Side chains at the interface of a nanobody and a DUF1330 protein

Our starting design is a nanobody of 115 residues that sets all three CDR loops against a DUF1330 domain-containing protein from the Terrabacteria group. CDR1 lies against a strand of the target, CDR3 rests on a helix, and CDR2 touches both. Every structure and change in binding here comes from computation, and none has been measured.

The target sequence is: MTIYALNLFDIADRDEYLAYSKRSPAEVGKHGGRVVALGQFNDSITGDIEPRKVLILVEWDSREAFDSYRDDPELADLHAHRENGSSSYIWHLFDRLDDLRPLLKIQ

The starting nanobody is: QLQLVESGGGLVQAGGSMRLSCAASRNTIGEPMGWHRQAPGKQRELVAKIDIFETDYADSVKGRFTISRDNTKNTVYLQMNSLKVEDTAVYYCAAEDNGSGEEYWGQGTQVTVSS

Predicted starting complex, target first:
Amino acid sequence: MTIYALNLFDIADRDEYLAYSKRSPAEVGKHGGRVVALGQFNDSITGDIEPRKVLILVEWDSREAFDSYRDDPELADLHAHRENGSSSYIWHLFDRLDDLRPLLKIQ
Amino acid sequence: QLQLVESGGGLVQAGGSMRLSCAASRNTIGEPMGWHRQAPGKQRELVAKIDIFETDYADSVKGRFTISRDNTKNTVYLQMNSLKVEDTAVYYCAAEDNGSGEEYWGQGTQVTVSS
């Protein structure tokens, strides 16, 4: 089942994050993912957490596809670049919906 | 499968400007895209390339050509200024699929610069 992975973070080390971003689109693609949105922080309208400066939304073919990317031992150095290059990282997974009926049909 | 469709070519006088467009059949965020050109009797050469972290240009076009991307339209542009007769060529849009590494090409659009 297709999922969205929400990535909200700050860039903490520019060279480390660049090293990650030079390889990650291809590795994401090889594992069945694709970037569907990029954003730069504009403003905080409401919220109970510190805003992050970068938004990346990734669509994955399945949870297993995402797990394979995250857990691939051949990508350990790549994931280290992500971790060293970023801070305050939020990485949340969501099931893709066609509409909101599954969430509104409580009861 | 990715389809690329170029548009915007034609005849232009030397010193003039022209913008080429490359419409992709799907979202290509994170995938390298670029423009190549082939003049008669010459090999196809890279003109400009764009990806998520940088742009790159052939030396012969630096300062005159600008590649840009509008992800809301799945479209990449090549703005060509200060055109020269030697810019005359068929211009091809190209993209690389991140998953397979396969290259996809458009059919090309003719740019002719007259003196």

Numbering is sequential along each chain, with no antibody scheme. In CDR1, N27 hydrogen bonds to the backbone of target V35, and I29 lies against target V35, V36 and L38. In CDR2, I52 meets target L38, while F53 covers target L18, S21 and K22. In CDR3, N98 rests on target P25 and A26. All mutations are in the nanobody, and each variant is compared with its parent, the best design so far.

We begin with N27L, which is expected to reduce affinity greatly. Leucine is about the size of asparagine but has no amide to bond with the backbone of target V35, and the nanobody can no longer be placed reliably. The lost hydrogen bond is a plausible cause.

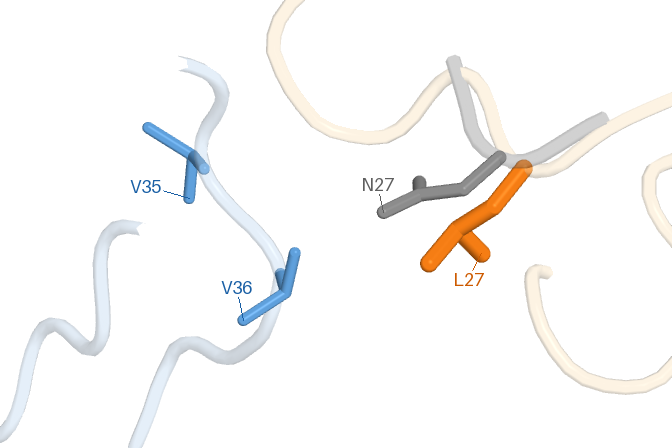
N27L beside target V35 and V36, with the old side chain in gray, the new one in orange and target residues in blue. In every panel, a dashed line is a polar contact in that particular model; the discussion ignores those that don't recur across predictions.

With I52M, predicted binding is essentially unchanged. Methionine lies against target L38 just as isoleucine does, so either hydrophobic side chain seems to serve. The parent keeps I52.

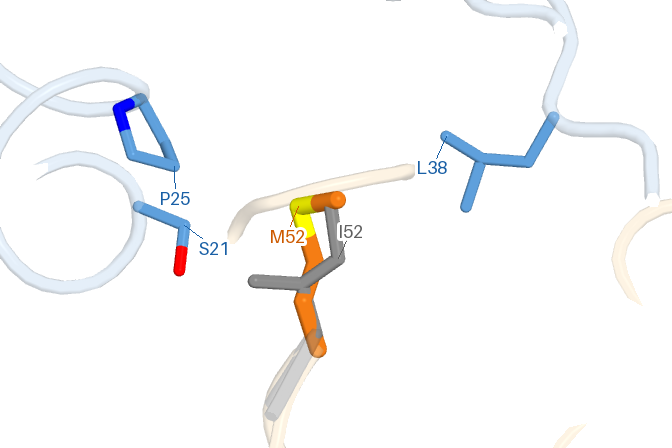
I52M with target S21, P25 and L38.

The pair N27M and F53R is strongly disfavored by the calculation. It removes the amide that bonds to target V35 and puts a positive charge where the ring meets target L18, S21 and K22. No dependable complex emerges. Repulsion from the lysine could contribute, but we cannot separate the two mutations.

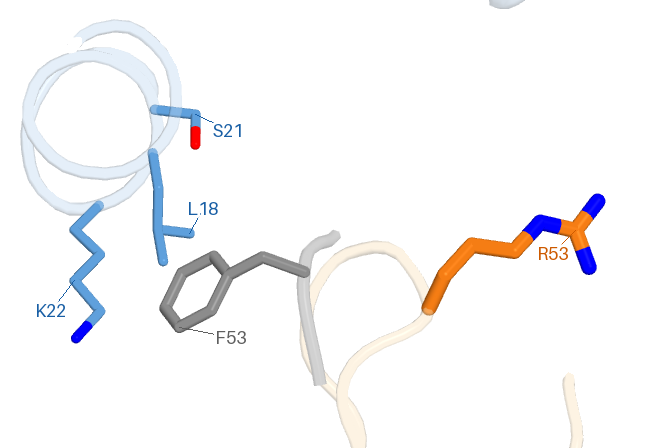
F53R, laid onto the parent's pose, with target L18, S21 and K22.

For I29V with F53Q, predicted binding is weaker. The shorter valine still reaches target V35 and L38 but loses V36. Glutamine keeps the ring's neighbors on the helix and adds a hydrogen bond to target S21. That bond apparently fails to repay the hydrophobic surface given up at one or both positions.

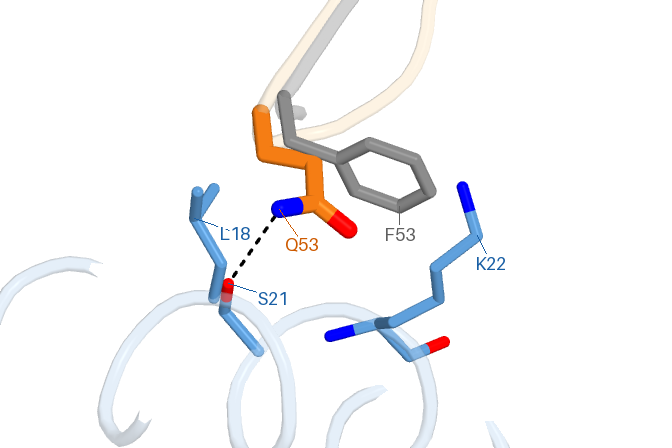
F53Q with target L18, S21 and K22.

I29L is expected to reduce affinity sharply. Isoleucine fits against target V35, V36 and L38, yet its isomer leaves the binding mode uncertain. Leucine is similarly hydrophobic but branches one carbon farther from the backbone, which suggests that this patch of strand is sensitive to shape.

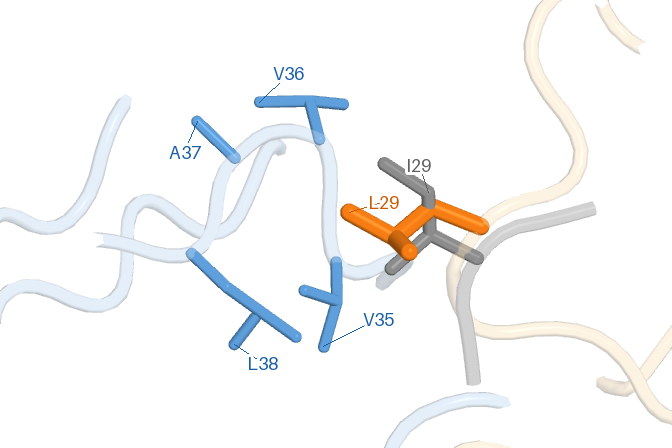
I29L with target V35, V36, A37 and L38.

In CDR3, N98Q together with G99D makes predicted binding much weaker. In the parent, N98 sits on target P25 and A26, and G99 grazes target G29 and K30. The variant has no well-defined placement. Both mutations add bulk near the helix, so crowding by either is possible.

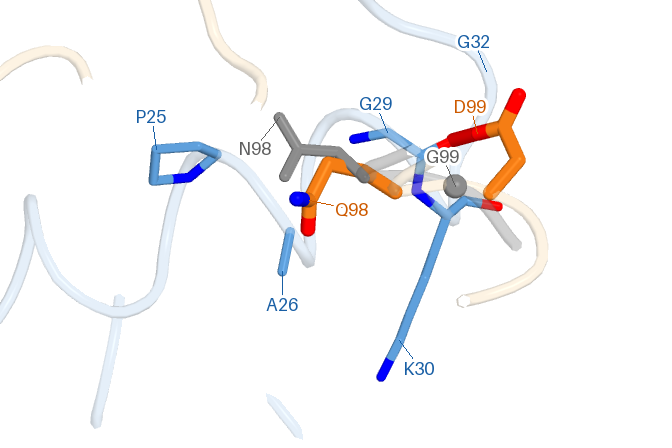
N98Q and G99D with target P25, A26, G29, K30 and G32.

Combining N27Y and N98M is heavily disfavored by the calculation. The small amides at target V35 and at target P25 and A26 give way to larger, less polar groups. With strand and helix contacts altered at once, and no trustworthy structure to inspect, this variant cannot tell us which matters more.

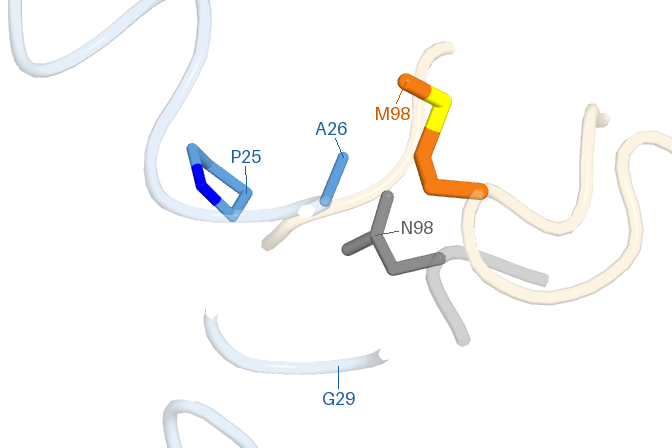
N98M with target P25, A26 and G29.

With I29M, predicted binding is far weaker. Methionine offers target V35, V36 and L38 a long, flexible chain in place of a compact, branched one, and no clear binding mode results. Hydrophobicity alone appears insufficient here.

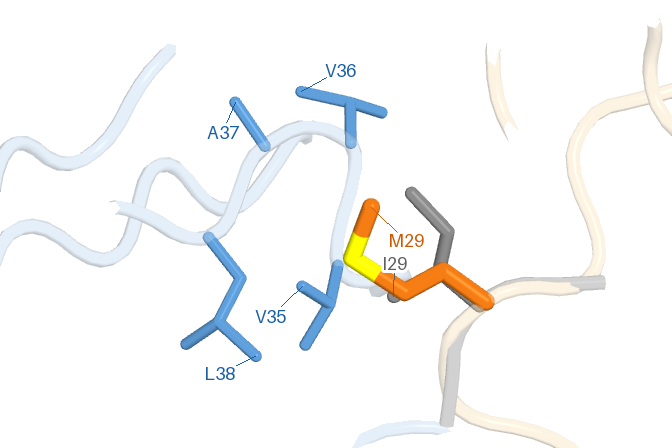
I29M with target V35, V36, A37 and L38.

I29Y is expected to reduce affinity by a wide margin. The prediction does not settle on an arrangement, so we can only infer that a rigid phenol ring fits poorly where isoleucine meets the target strand.

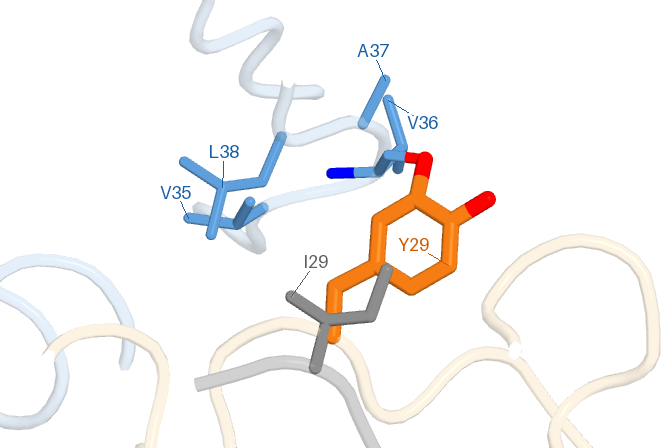
I29Y with target V35, V36, A37 and L38.

One residue along, G30R is strongly disfavored by the calculation. Glycine only brushes target P25, but with arginine there the whole complex becomes uncertain. A position that makes little contact may still lack room for a long, charged side chain.

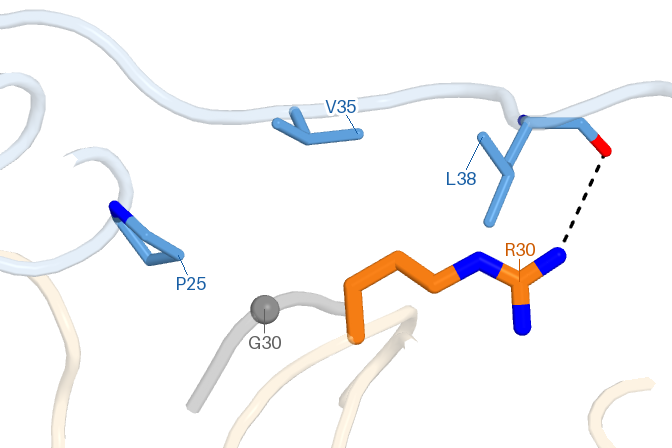
G30R with target P25, V35 and L38.

Now take N98M alone: predicted binding is much weaker. Replacing the short amide against target P25 and A26 with a longer, nonpolar chain is enough to lose a reliable placement, even with N27 intact. Length, lost polarity or both may be responsible.

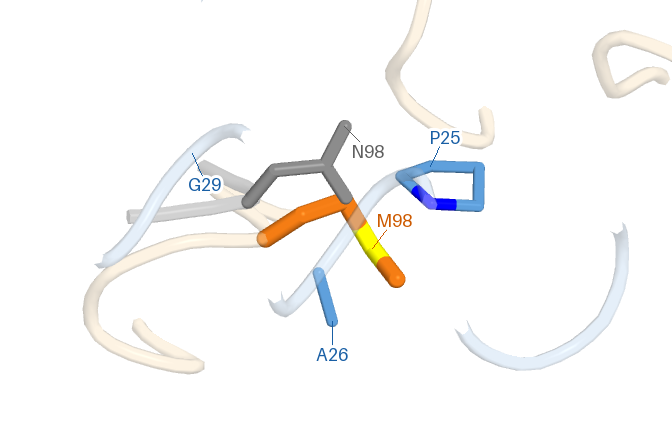
The single mutation N98M with target P25, A26 and G29.

F53L together with G101Q is expected to enhance affinity. Leucine keeps the contacts with target L18, S21 and K22 using a smaller side chain. Glutamine reaches target K30, where glycine has no lasting contact. The gain could come from a better fit in CDR2, the added reach in CDR3, or both. This variant becomes the parent, and both mutations carry forward.

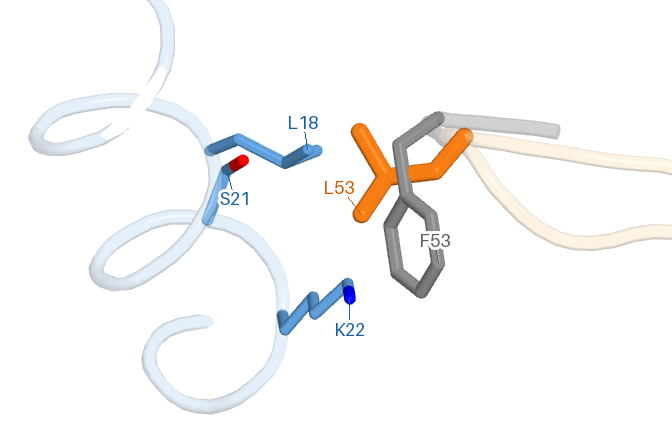
F53L with target L18, S21 and K22.

On that background, N27F gives weaker predicted binding. In this parent, N27 only skims target V35 and V36. Phenylalanine settles against V36, but other contacts disappear: I29 leaves target L38, Q101 leaves target K30, and N98 loses a hydrogen bond it makes in the parent to the backbone of target P25. Accommodating the ring seems to shift the wider interface.

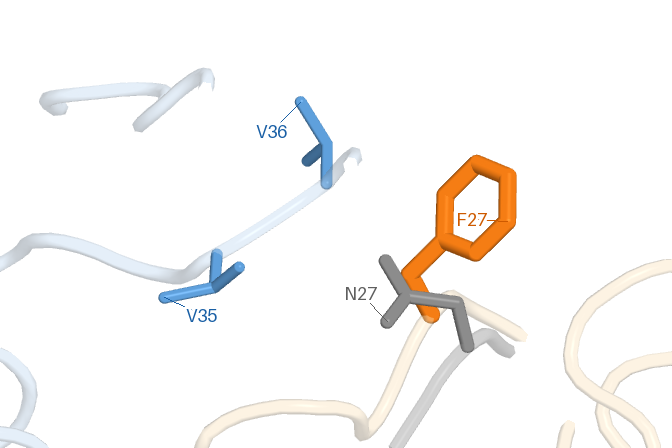
N27F with target V35 and V36.

G30V is neither favored nor disfavored by the calculation. Valine lies against target P25 and V35, where glycine hardly reaches P25, but the hydrogen bond from N98 to the target P25 backbone is lost. Gain and loss may cancel, and the parent keeps G30.

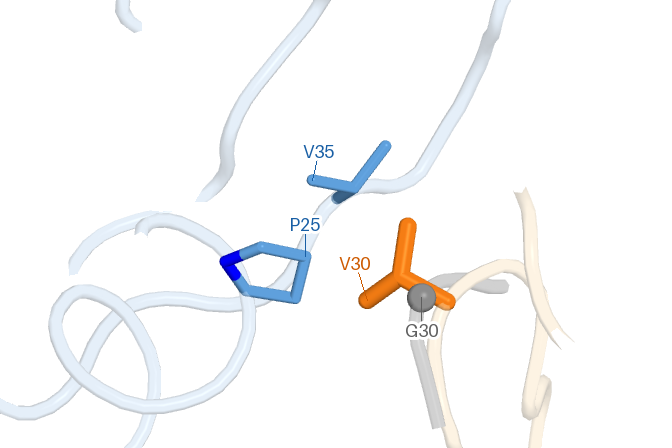
G30V with target P25 and V35.

For I29F with L53D, predicted binding is far weaker. An aromatic ring replaces isoleucine at the target strand, and a carboxylate replaces leucine beside target L18, S21 and K22. One might expect aspartate to pair with the lysine, but no credible complex is found. Bulk at the strand or charge near target L18 could each be at fault.

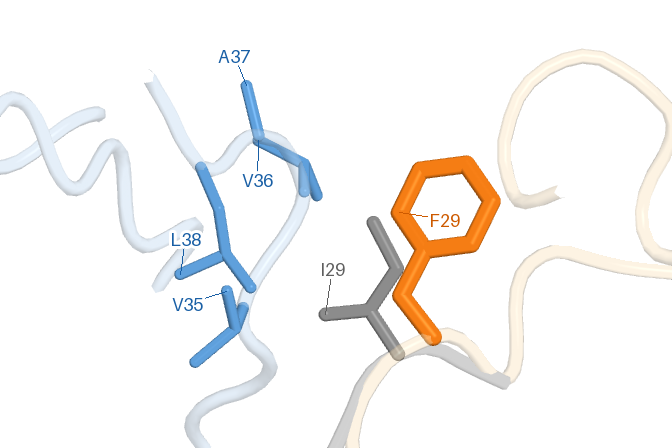
I29F, laid onto the parent's pose, with target V35, V36, A37 and L38.

G99A is favored by the calculation. Alanine, like glycine, makes only glancing contact with target G29 and K30, so the contacts do not explain the gain. Alanine restricts the backbone more than glycine does and may steady CDR3. The new parent carries A99 along with L53 and Q101.

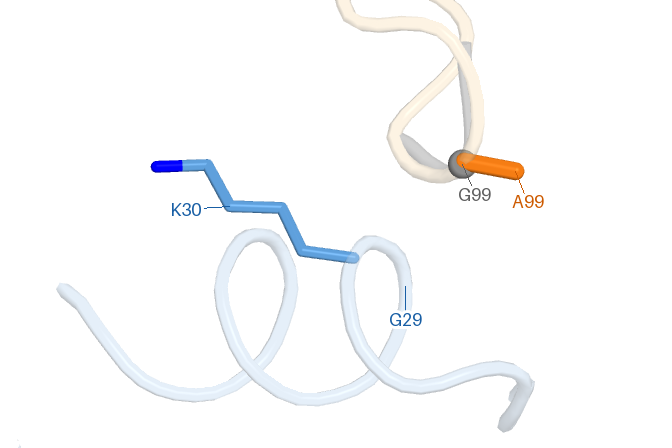
G99A with target G29 and K30.

N98V is expected to reduce affinity. Asparagine rests on target P25 and A26 and bonds to the P25 backbone, whereas valine touches A26 and G29 and loses that bond. Nanobody R26 also comes close to target R34, bringing like charges together. Both effects plausibly count against it.

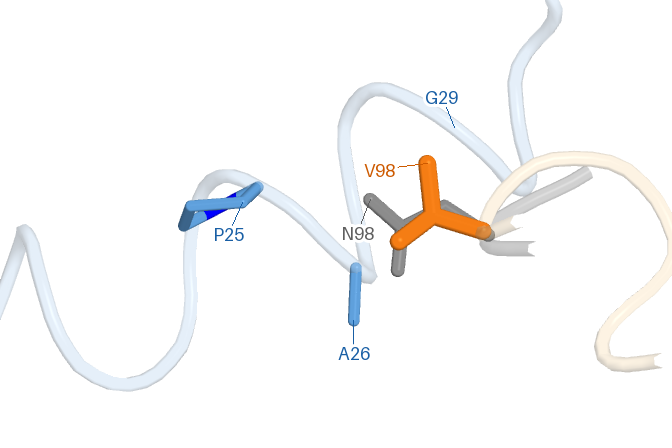
N98V with target P25, A26 and G29.

With N27S, predicted binding is weaker. In the current parent, N27 hydrogen bonds to the backbone of target V35, while serine scarcely reaches that residue. Serine is polar too, but it is probably too short to span the gap.

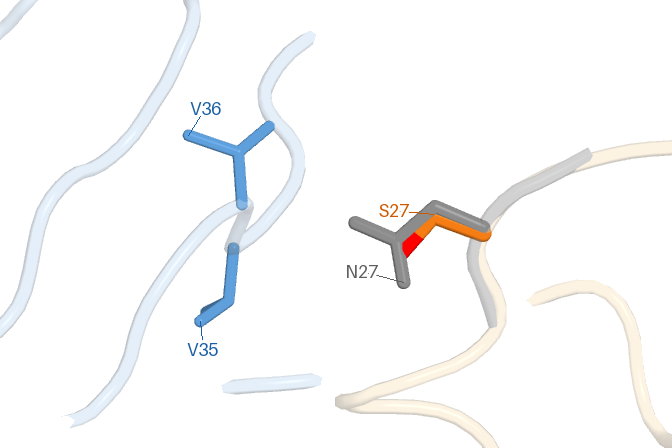
N27S with target V35 and V36.

With L53V, predicted binding is stronger. Valine still meets target L18, S21 and K22, and the neighboring nanobody residue E54 now forms a salt bridge with K22. The smaller side chain may let those charges approach while preserving the hydrophobic contact. This mutation is kept.

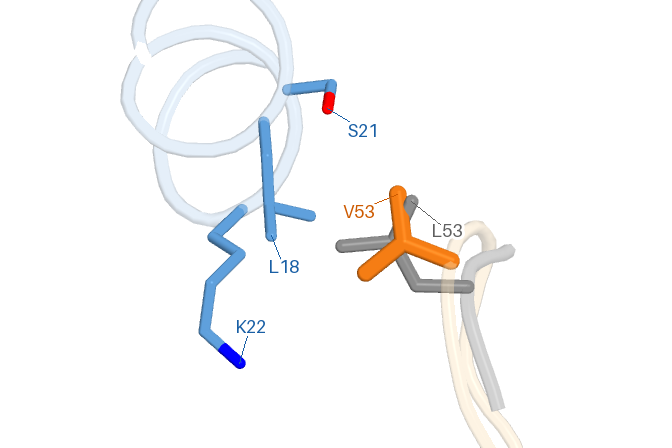
L53V with target L18, S21 and K22.

That variant is the best design overall. It differs from the start by F53V, G99A and G101Q, its predicted binding is much stronger, and its interface is modelled with confidence.

Its sequence is: QLQLVESGGGLVQAGGSMRLSCAASRNTIGEPMGWHRQAPGKQRELVAKIDIVETDYADSVKGRFTISRDNTKNTVYLQMNSLKVEDTAVYYCAAEDNASQEEYWGQGTQVTVSS

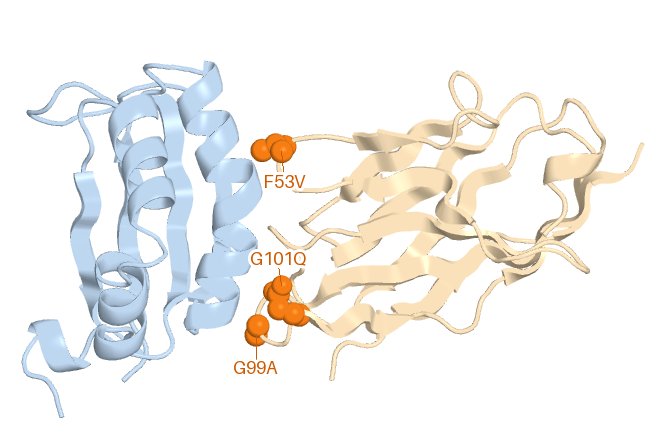
The final complex, with the target in pale blue, the nanobody in pale orange and the side chains that differ from the start as orange spheres.

So what does this target want from a binder? Along its strand, the predictions favor asparagine at nanobody position 27, able to reach the backbone of target V35, and isoleucine at position 29, shaped to fit target V35, V36 and L38. Position 52 accepts isoleucine or methionine against target L38, and in the final design I52 also meets target P25.

Along the helix, the predictions favor a compact hydrophobic residue at nanobody position 53, with E54 beside it to pair with target K22. In CDR3 they favor N98 for its bond to the target P25 backbone, and alanine at position 99. Q101 adds contact with target K30, though its own contribution is never isolated.

They disfavor replacing either interface asparagine, reshaping I29, or putting arginine at position 30. Polar or charged residues at position 53 appear only in disfavored pairs, so that warning is less certain. Throughout, a new contact is worth judging by what happens to the existing ones, especially the hydrogen bonds to the target's backbone.